Interviewer: What is the target, and where does the binder sit on it?

Designer: It is RsmD, a methyltransferase that modifies a guanine in 16S ribosomal RNA. A 70-residue minibinder lays its first and third helices across a patch of helix, strand and loop, where hydrophobic side chains mingle with charged ones. Nothing here is measured: the structures and all effects on binding are computed predictions.

Interviewer: The target sequence is: MRLSGGERSGQRLAAPRGSRTRPTPAKVREALFAVLGKRVEGARVLDLFAGSGALGFEAISRGAASVVFVDNDANAVMSIRRNAVRLIPDPERWRILPMTASRALRTLRGTFDVVLVDPPYQRGAAEELTLLMQRGLLAQSGVAVVEHPSSARATLPASLSLLKQTRYGDTALTFAIVRGDGETVPEDRVQTVASRRSSPAKTPGGRRRPGTR

The starting binder, our first reference, is: MAKRKKKLTDEDYEKVERVFRELQRFLEFKNYEELKRKKKKYEEFAERFKGKDEKLYKNLMAQINIENEE

The predicted pose of the binder on its target:
Amino acid sequence: MRLSGGERSGQRLAAPRGSRTRPTPAKVREALFAVLGKRVEGARVLDLFAGSGALGFEAISRGAASVVFVDNDANAVMSIRRNAVRLIPDPERWRILPMTASRALRTLRGTFDVVLVDPPYQRGAAEELTLLMQRGLLAQSGVAVVEHPSSARATLPASLSLLKQTRYGDTALTFAIVRGDGETVPEDRVQTVASRRSSPAKTPGGRRRPGTR
Amino acid sequence: MAKRKKKLTDEDYEKVERVFRELQRFLEFKNYEELKRKKKKYEEFAERFKGKDEKLYKNLMAQINIENEE
Repeated sequence: MRLSGGERSGQRLAAPRGSRTRPTPAKVREALFAVLGKRVEGARVLDLFAGSGALGFEAISRGAASVVFVDNDANAVMSIRRNAVRLIPDPERWRILPMTASRALRTLRGTFDVVLVDPPYQRGAAEELTLLMQRGLLAQSGVAVVEHPSSARATLPASLSLLKQTRYGDTALTFAIVRGDGETVPEDRVQTVASRRSSPAKTPGGRRRPGTR
Repeated sequence: MAKRKKKLTDEDYEKVERVFRELQRFLEFKNYEELKRKKKKYEEFAERFKGKDEKLYKNLMAQINIENEE
């Protein structure tokens, strides 16, 4: 796998990838960082389900100040460490928490500007987003990004407002910010919405209208 | 909390983060003598997780046992 943008563009990630979880396709990763844009520059990044660390390393390559990688798989942790030593020479710019995302959220202190949430398919991210906000870990100007199936909805706690939602085939990305940034009232019931003005109707696959609203 | 808990606590997991940072620094500065000297203490800490959080135990042991690598 190769990083797609920033200072480290074209660099290869050495990862002994298992089939523990679905990896984020390079196209989805590229699109994710295109939406984040300048928010990544100087950002403190939290990669909650790091896997190979591709999202976190991409963030660093695009100018993030630091990254915390979270993964409870020993092979992933070892691979992330080997790549981080090579790709991020300043050891103060990266950390690895070899535990579940929920455990990491209970132990972390401070705040993050970009939080990347790509849980295994069957879980969703509601628990992690709730803990993230309860623990005060998302900075006031920060953004949380949730990768989830297009057929499912990202459940957002009341403290988060939908910023944007995009769809790439069977994969959707939900971008959320701290409520109170001048956002309009979100949908009734906790749900995400497409970037449309209509009701939360079903979305056909491969369209710009995601399956969630 | 009036009593010491038998189960793992948030404080225990906070110590994991410190242990990993210390290991990173030993390896980054190639301070292998200090790492060898502290290895038993790190192994004893990791044992707290054995049978309680087996994945974390294995992660800790893998990191503690990292030898000089390129």

Each trial is compared with the reference, the best design so far. Does the binder mutation Ile66Val give tighter binding?

Designer: No, predicted binding is essentially unchanged. Ile66, in a binder loop, rests against target Met78, while the shorter valine only grazes target Arg81. That Met78 contact seems to matter little, and Ile66 stays.

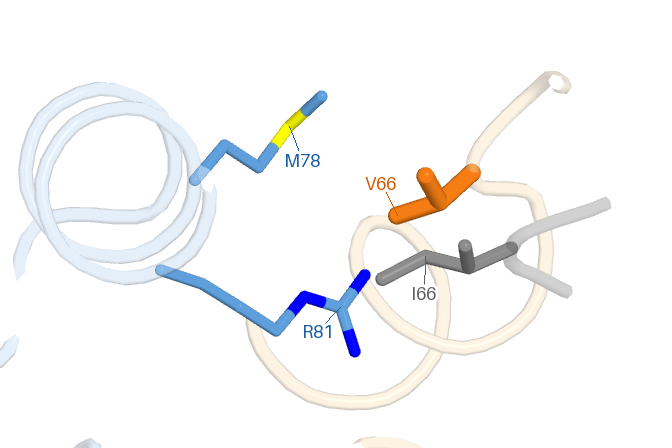
Ile66Val near target Met78 and Arg81, with the old side chain gray, the new one orange and target residues blue. These views use one predicted model apiece and draw its polar contacts as dashes; some don't hold up in repeat predictions, and the text doesn't count them.

Interviewer: What is the predicted consequence of Leu56Trp?

Designer: Decline. Leu56, on the third helix, lies against target Pro98, and with tryptophan the binder has no reliable placement. The double ring is probably too bulky for the space.

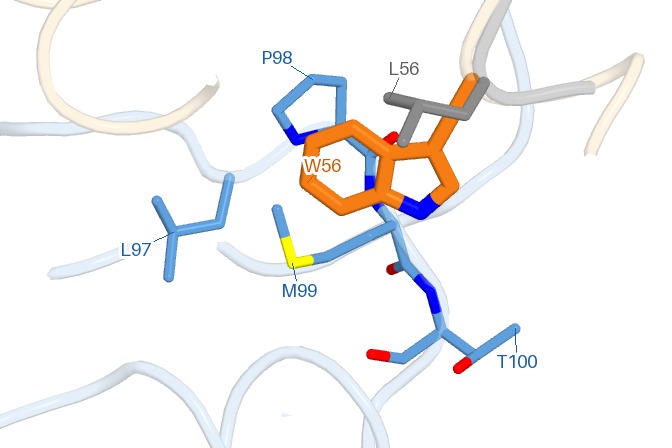
Leu56Trp overlaid on the reference pose, with target Leu97, Pro98, Met99 and Thr100.

Interviewer: How would you characterise the effect of Tyr13Thr?

Designer: Unfavourable: modelled binding suffers. Tyr13, on the first helix, meets target Met99, Arg103 and Thr107. The variant's position is uncertain, but a short threonine presumably cannot cover methionine and the arginine stem as a broad ring does.

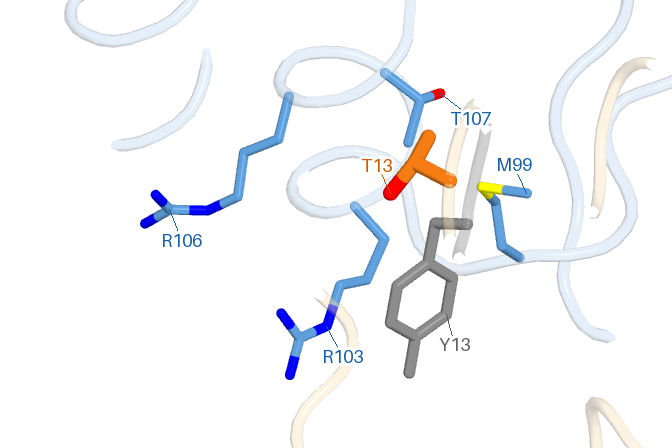
Tyr13Thr overlaid on the reference pose, with target Met99, Arg103 and Thr107.

Interviewer: Any binding penalty from Phe20Pro?

Designer: Yes, a predicted penalty. Phe20, on the first helix, presses on target Pro98, and the variant finds no convincing fit. Proline removes the aromatic ring and tends to disrupt helices; either could be responsible.

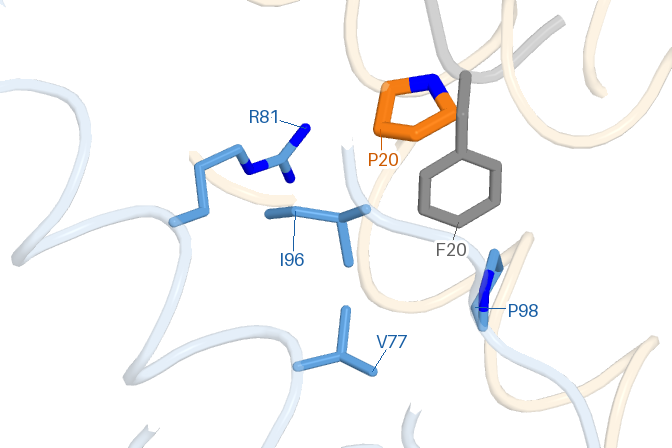
Phe20Pro with target Val77, Arg81, Ile96 and Pro98.

Interviewer: In which direction does Val16Arg push binding?

Designer: Downward, in the prediction. Val16, also on the first helix, nestles against target Pro98 and Met99. With arginine the docking becomes doubtful, plausibly because a long, charged side chain suits this nonpolar spot poorly.

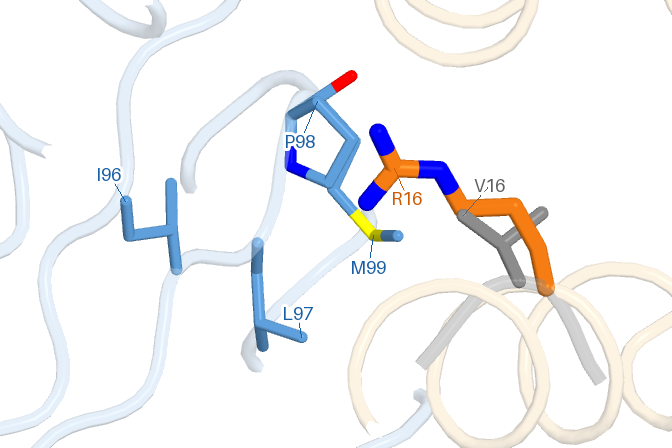
Val16Arg overlaid on the reference pose, with target Ile96, Leu97, Pro98 and Met99.

Interviewer: What does Tyr13Gln do to the strength of the complex?

Designer: It is expected to weaken it. No dependable arrangement emerges to replace the tyrosine's packing on target Met99, Arg103 and Thr107. Glutamine is longer than threonine, so extra reach alone apparently cannot stand in for the ring.

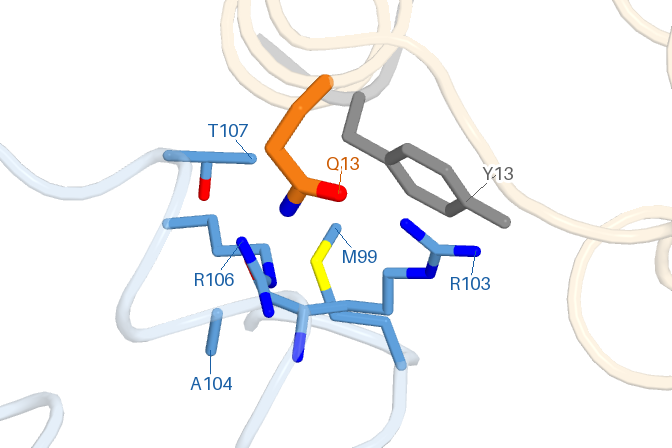
Tyr13Gln overlaid on the reference pose, with target Met99, Arg103, Arg106 and Thr107.

Interviewer: Does the Leu27Met variant bind more tightly than the reference?

Designer: No, computed binding is about the same. From the first helix, either side chain leans on target Arg81. They are similar in size and both nonpolar, so they seem to do the same job. Leu27 stays.

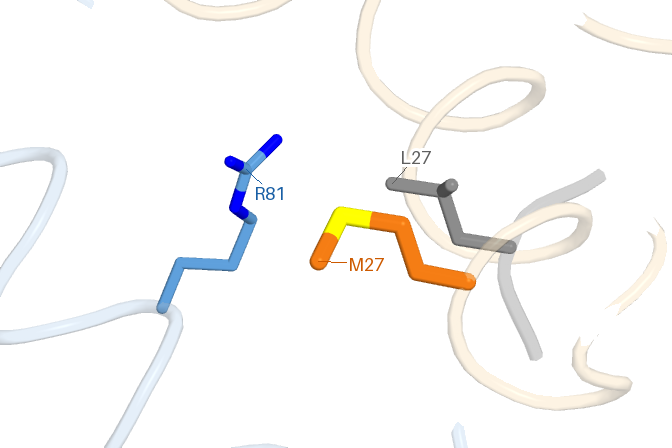
Leu27Met beside target Arg81.

Interviewer: Give me a verdict on the predicted effect of Asp10Lys.

Designer: Decline. Asp10, early in the first helix, touches target Arg106, and the lysine variant cannot be placed with confidence. With target Arg103 also nearby, turning a negative charge positive probably brings repulsion.

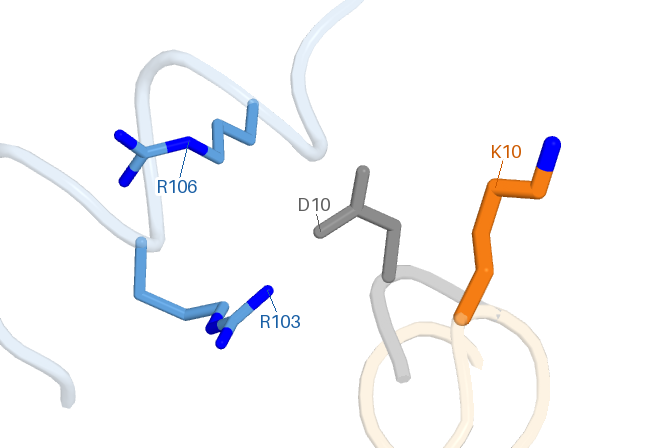
Asp10Lys with target Arg103 and Arg106.

Interviewer: Characterise the effect of Leu60Met.

Designer: Neutral: predicted binding is unaltered. Neither residue at this third-helix position keeps in contact with the target. A salt bridge appears elsewhere, between binder Asp10 and target Arg103, but brings no evident benefit. The starting design remains the reference.

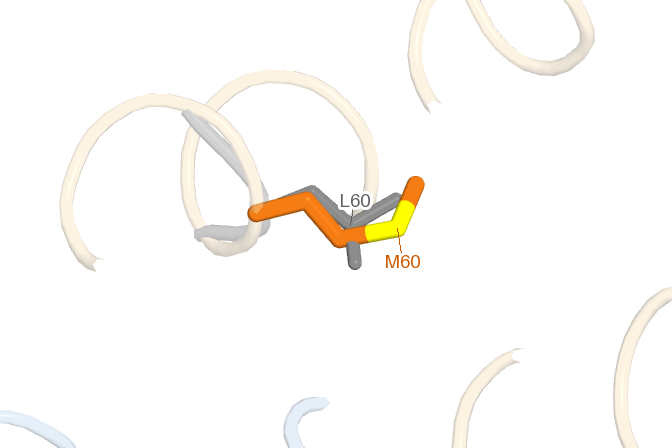
Leu60Met, with no target residue close enough to be drawn.

Interviewer: Does Tyr13Glu carry a penalty?

Designer: Yes, it is predicted to. The ring that covers target Met99, Arg103 and Thr107 is gone, and the binding geometry is unresolved. Glutamate might seem a natural partner for the arginines here, but charge apparently cannot make up for lost packing.

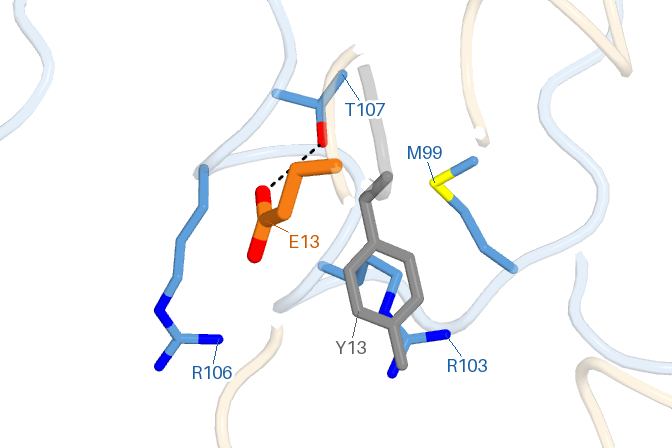
Tyr13Glu with target Met99, Arg103, Arg106 and Thr107.

Interviewer: Which way does Leu56Val move binding?

Designer: Upward, by a large predicted margin. Where leucine touches target Pro98, valine meets Met99, and binder Asn59 gains contact with target Val77. A smaller side chain may let the third helix settle more snugly, which would also fit the decline with tryptophan. Val56 goes into the new reference.

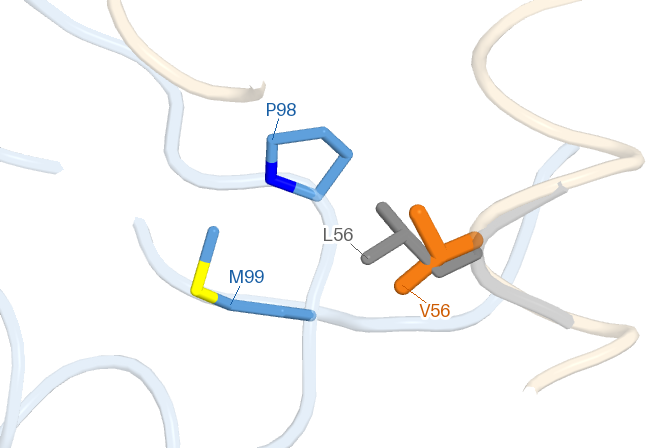
Leu56Val with target Pro98 and Met99.

Interviewer: What does Phe20Val do to the complex?

Designer: It weakens the modelled complex. Phe20 now spans target Val77 and Pro98, whereas valine touches Ile96 and Pro98. Binder Leu27 picks up target Arg81, and binder Asn59 a hydrogen bond to the backbone of target Ala74, but these seemingly cannot offset losing the ring's reach to Val77.

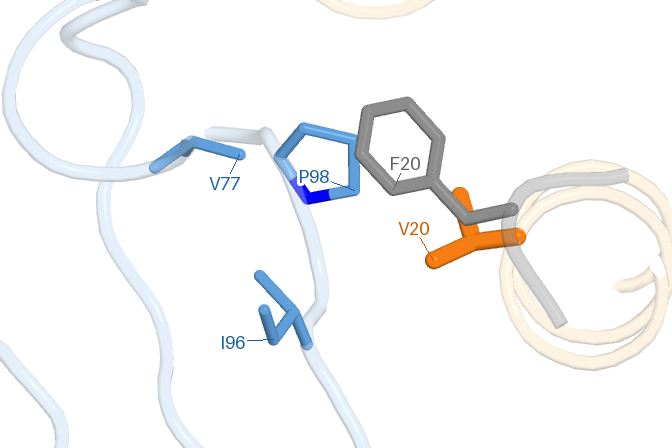
Phe20Val with target Val77, Ile96 and Pro98.

Interviewer: Does Phe20Tyr bind more tightly than the reference?

Designer: No, predicted binding is far weaker. The phenylalanine's fit against target Val77 and Pro98 gives way to no trustworthy arrangement. Tyrosine adds only a hydroxyl, so I infer that this hydrophobic spot lacks either room or a hydrogen-bond partner for it. Phe20 stays.

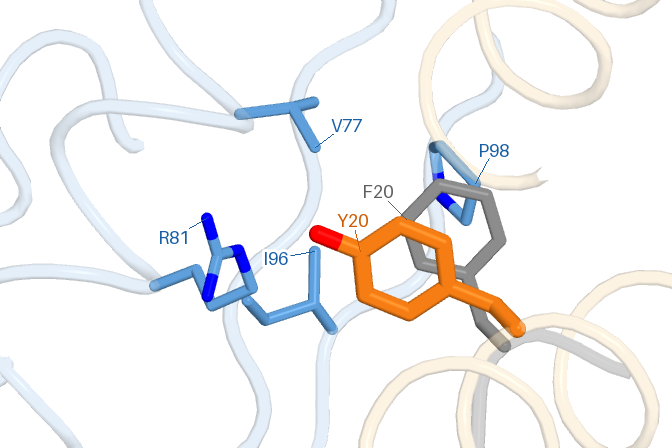
Phe20Tyr with target Val77, Arg81, Ile96 and Pro98.

Interviewer: Sum up Glu28Met.

Designer: Improvement, and the predicted gain is large. In the reference, Glu28 on the first helix has no lasting hold on the target. Methionine reaches target Pro89, Pro91 and Trp94, and binder Phe29 also comes against Pro91. Those rings offer a nonpolar surface that likely suits a flexible hydrophobic chain much better than a carboxylate. Met28 joins Val56 in the reference.

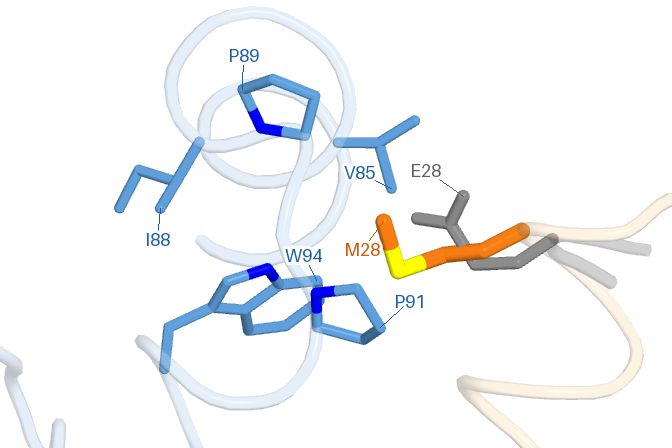
Glu28Met with target Pro89, Pro91 and Trp94.

Interviewer: How would you characterise Tyr13Glu on this reference?

Designer: Strongly unfavourable: computed binding suffers badly. Here Tyr13 lies on target Met99 and Arg103, and glutamate again leaves the binder's placement in doubt. The gains elsewhere do not seem to make the ring dispensable.

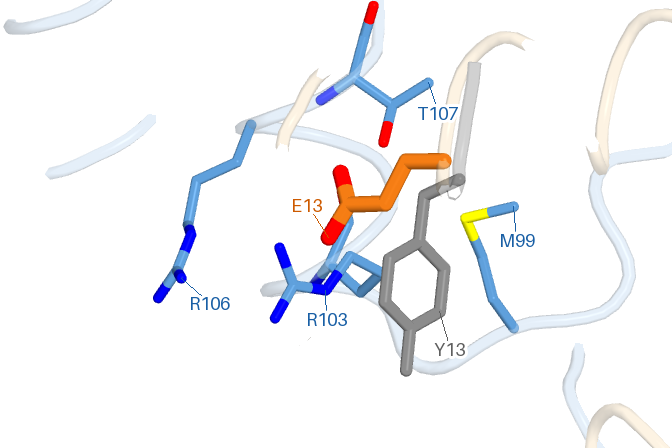
Tyr13Glu overlaid on the reference pose, with target Met99, Arg103, Arg106 and Thr107.

Interviewer: Any penalty from Leu27Tyr?

Designer: None; it is a predicted bonus. Leu27 makes no consistent contact in this reference, while tyrosine lies against target Arg81, and aromatic rings often pair well with arginine's flat charged group. Binder Asn68, in a loop, also gains packing on target Met78 and a backbone hydrogen bond to target Arg82, so part of the benefit may be indirect. Tyr27 is carried forward.

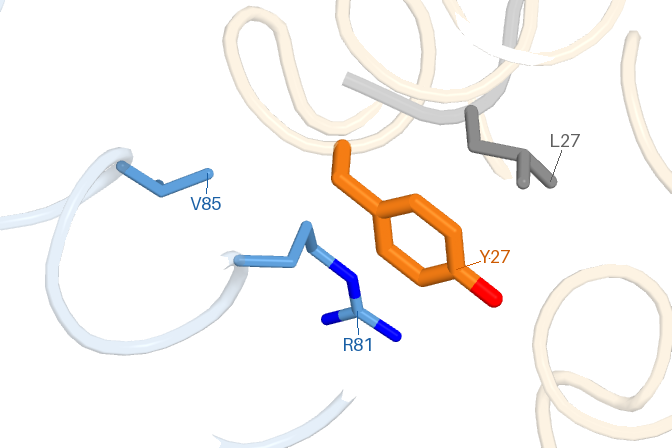
Leu27Tyr with target Arg81 and Val85.

Interviewer: In which direction does Tyr27Met push binding?

Designer: Sharply downward, by prediction. Methionine still touches target Arg81 and adds Val85, and binder Glu14 gains target Thr107. However, binder Asn68 loses its hold on target Met78 and Arg82. The ring and the loop contacts that accompany it appear to be worth more, consistent with methionine merely matching leucine earlier. Tyr27 stays.

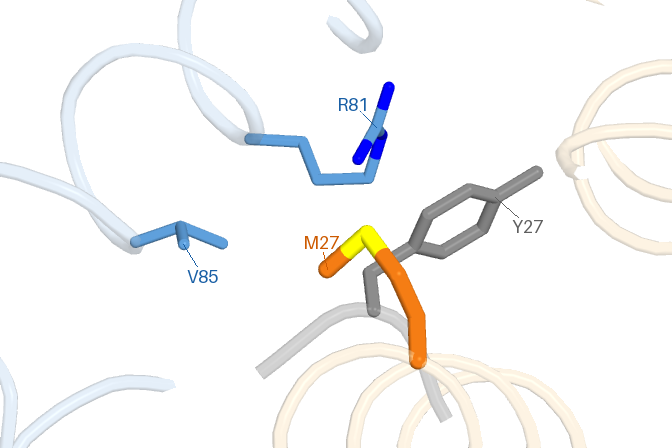
Tyr27Met with target Arg81 and Val85.

Interviewer: Which design is best overall?

Designer: The one carrying Leu27Tyr, Glu28Met and Leu56Val. It is predicted to bind far better than the start, with a confidently modelled interface.

Its sequence is: MAKRKKKLTDEDYEKVERVFRELQRFYMFKNYEELKRKKKKYEEFAERFKGKDEKVYKNLMAQINIENEE

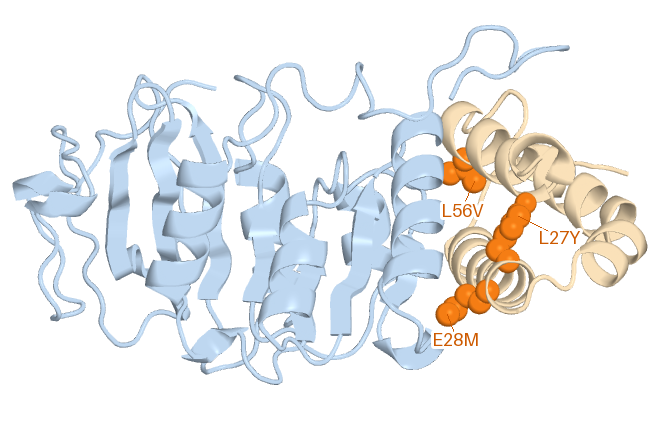
The final complex, with the target pale blue, the binder pale orange and the changed side chains Tyr27, Met28 and Val56 as orange spheres.

Interviewer: So what does this target want from a binder?

Designer: The predictions favour a closely fitted hydrophobic centre around target Pro98 and Met99. On the binder, that means tyrosine at 13, phenylalanine at 20 and compact valines at 16 and 56. Further along the first helix, they favour tyrosine at 27 against target Arg81, and a nonpolar methionine at 28 against target Pro89, Pro91 and Trp94.

Polar contacts surround that packing in the final model. Binder Asp10, Glu14 and Glu17 form salt bridges with target Arg103, Arg109 and Arg95 respectively. Binder Glu69 pairs with target Arg81 and Arg82, and binder Arg21 and Arg25 with target Glu92, while binder Gln24 and Asn59 hydrogen-bond to the target's backbone. Of these, only Asp10 is varied, so the importance of the rest is unknown.

Interviewer: And what should a binder avoid?

Designer: The predictions disfavour lysine at 10, arginine at 16, extra bulk at 56, and trading the ring at 13 for a smaller polar or acidic side chain. Position 20 looks especially particular, since proline, valine and even tyrosine all fall short. At 27, methionine is a poor substitute for tyrosine even though it touches more target residues, so a longer list of contacts need not mean better predicted binding.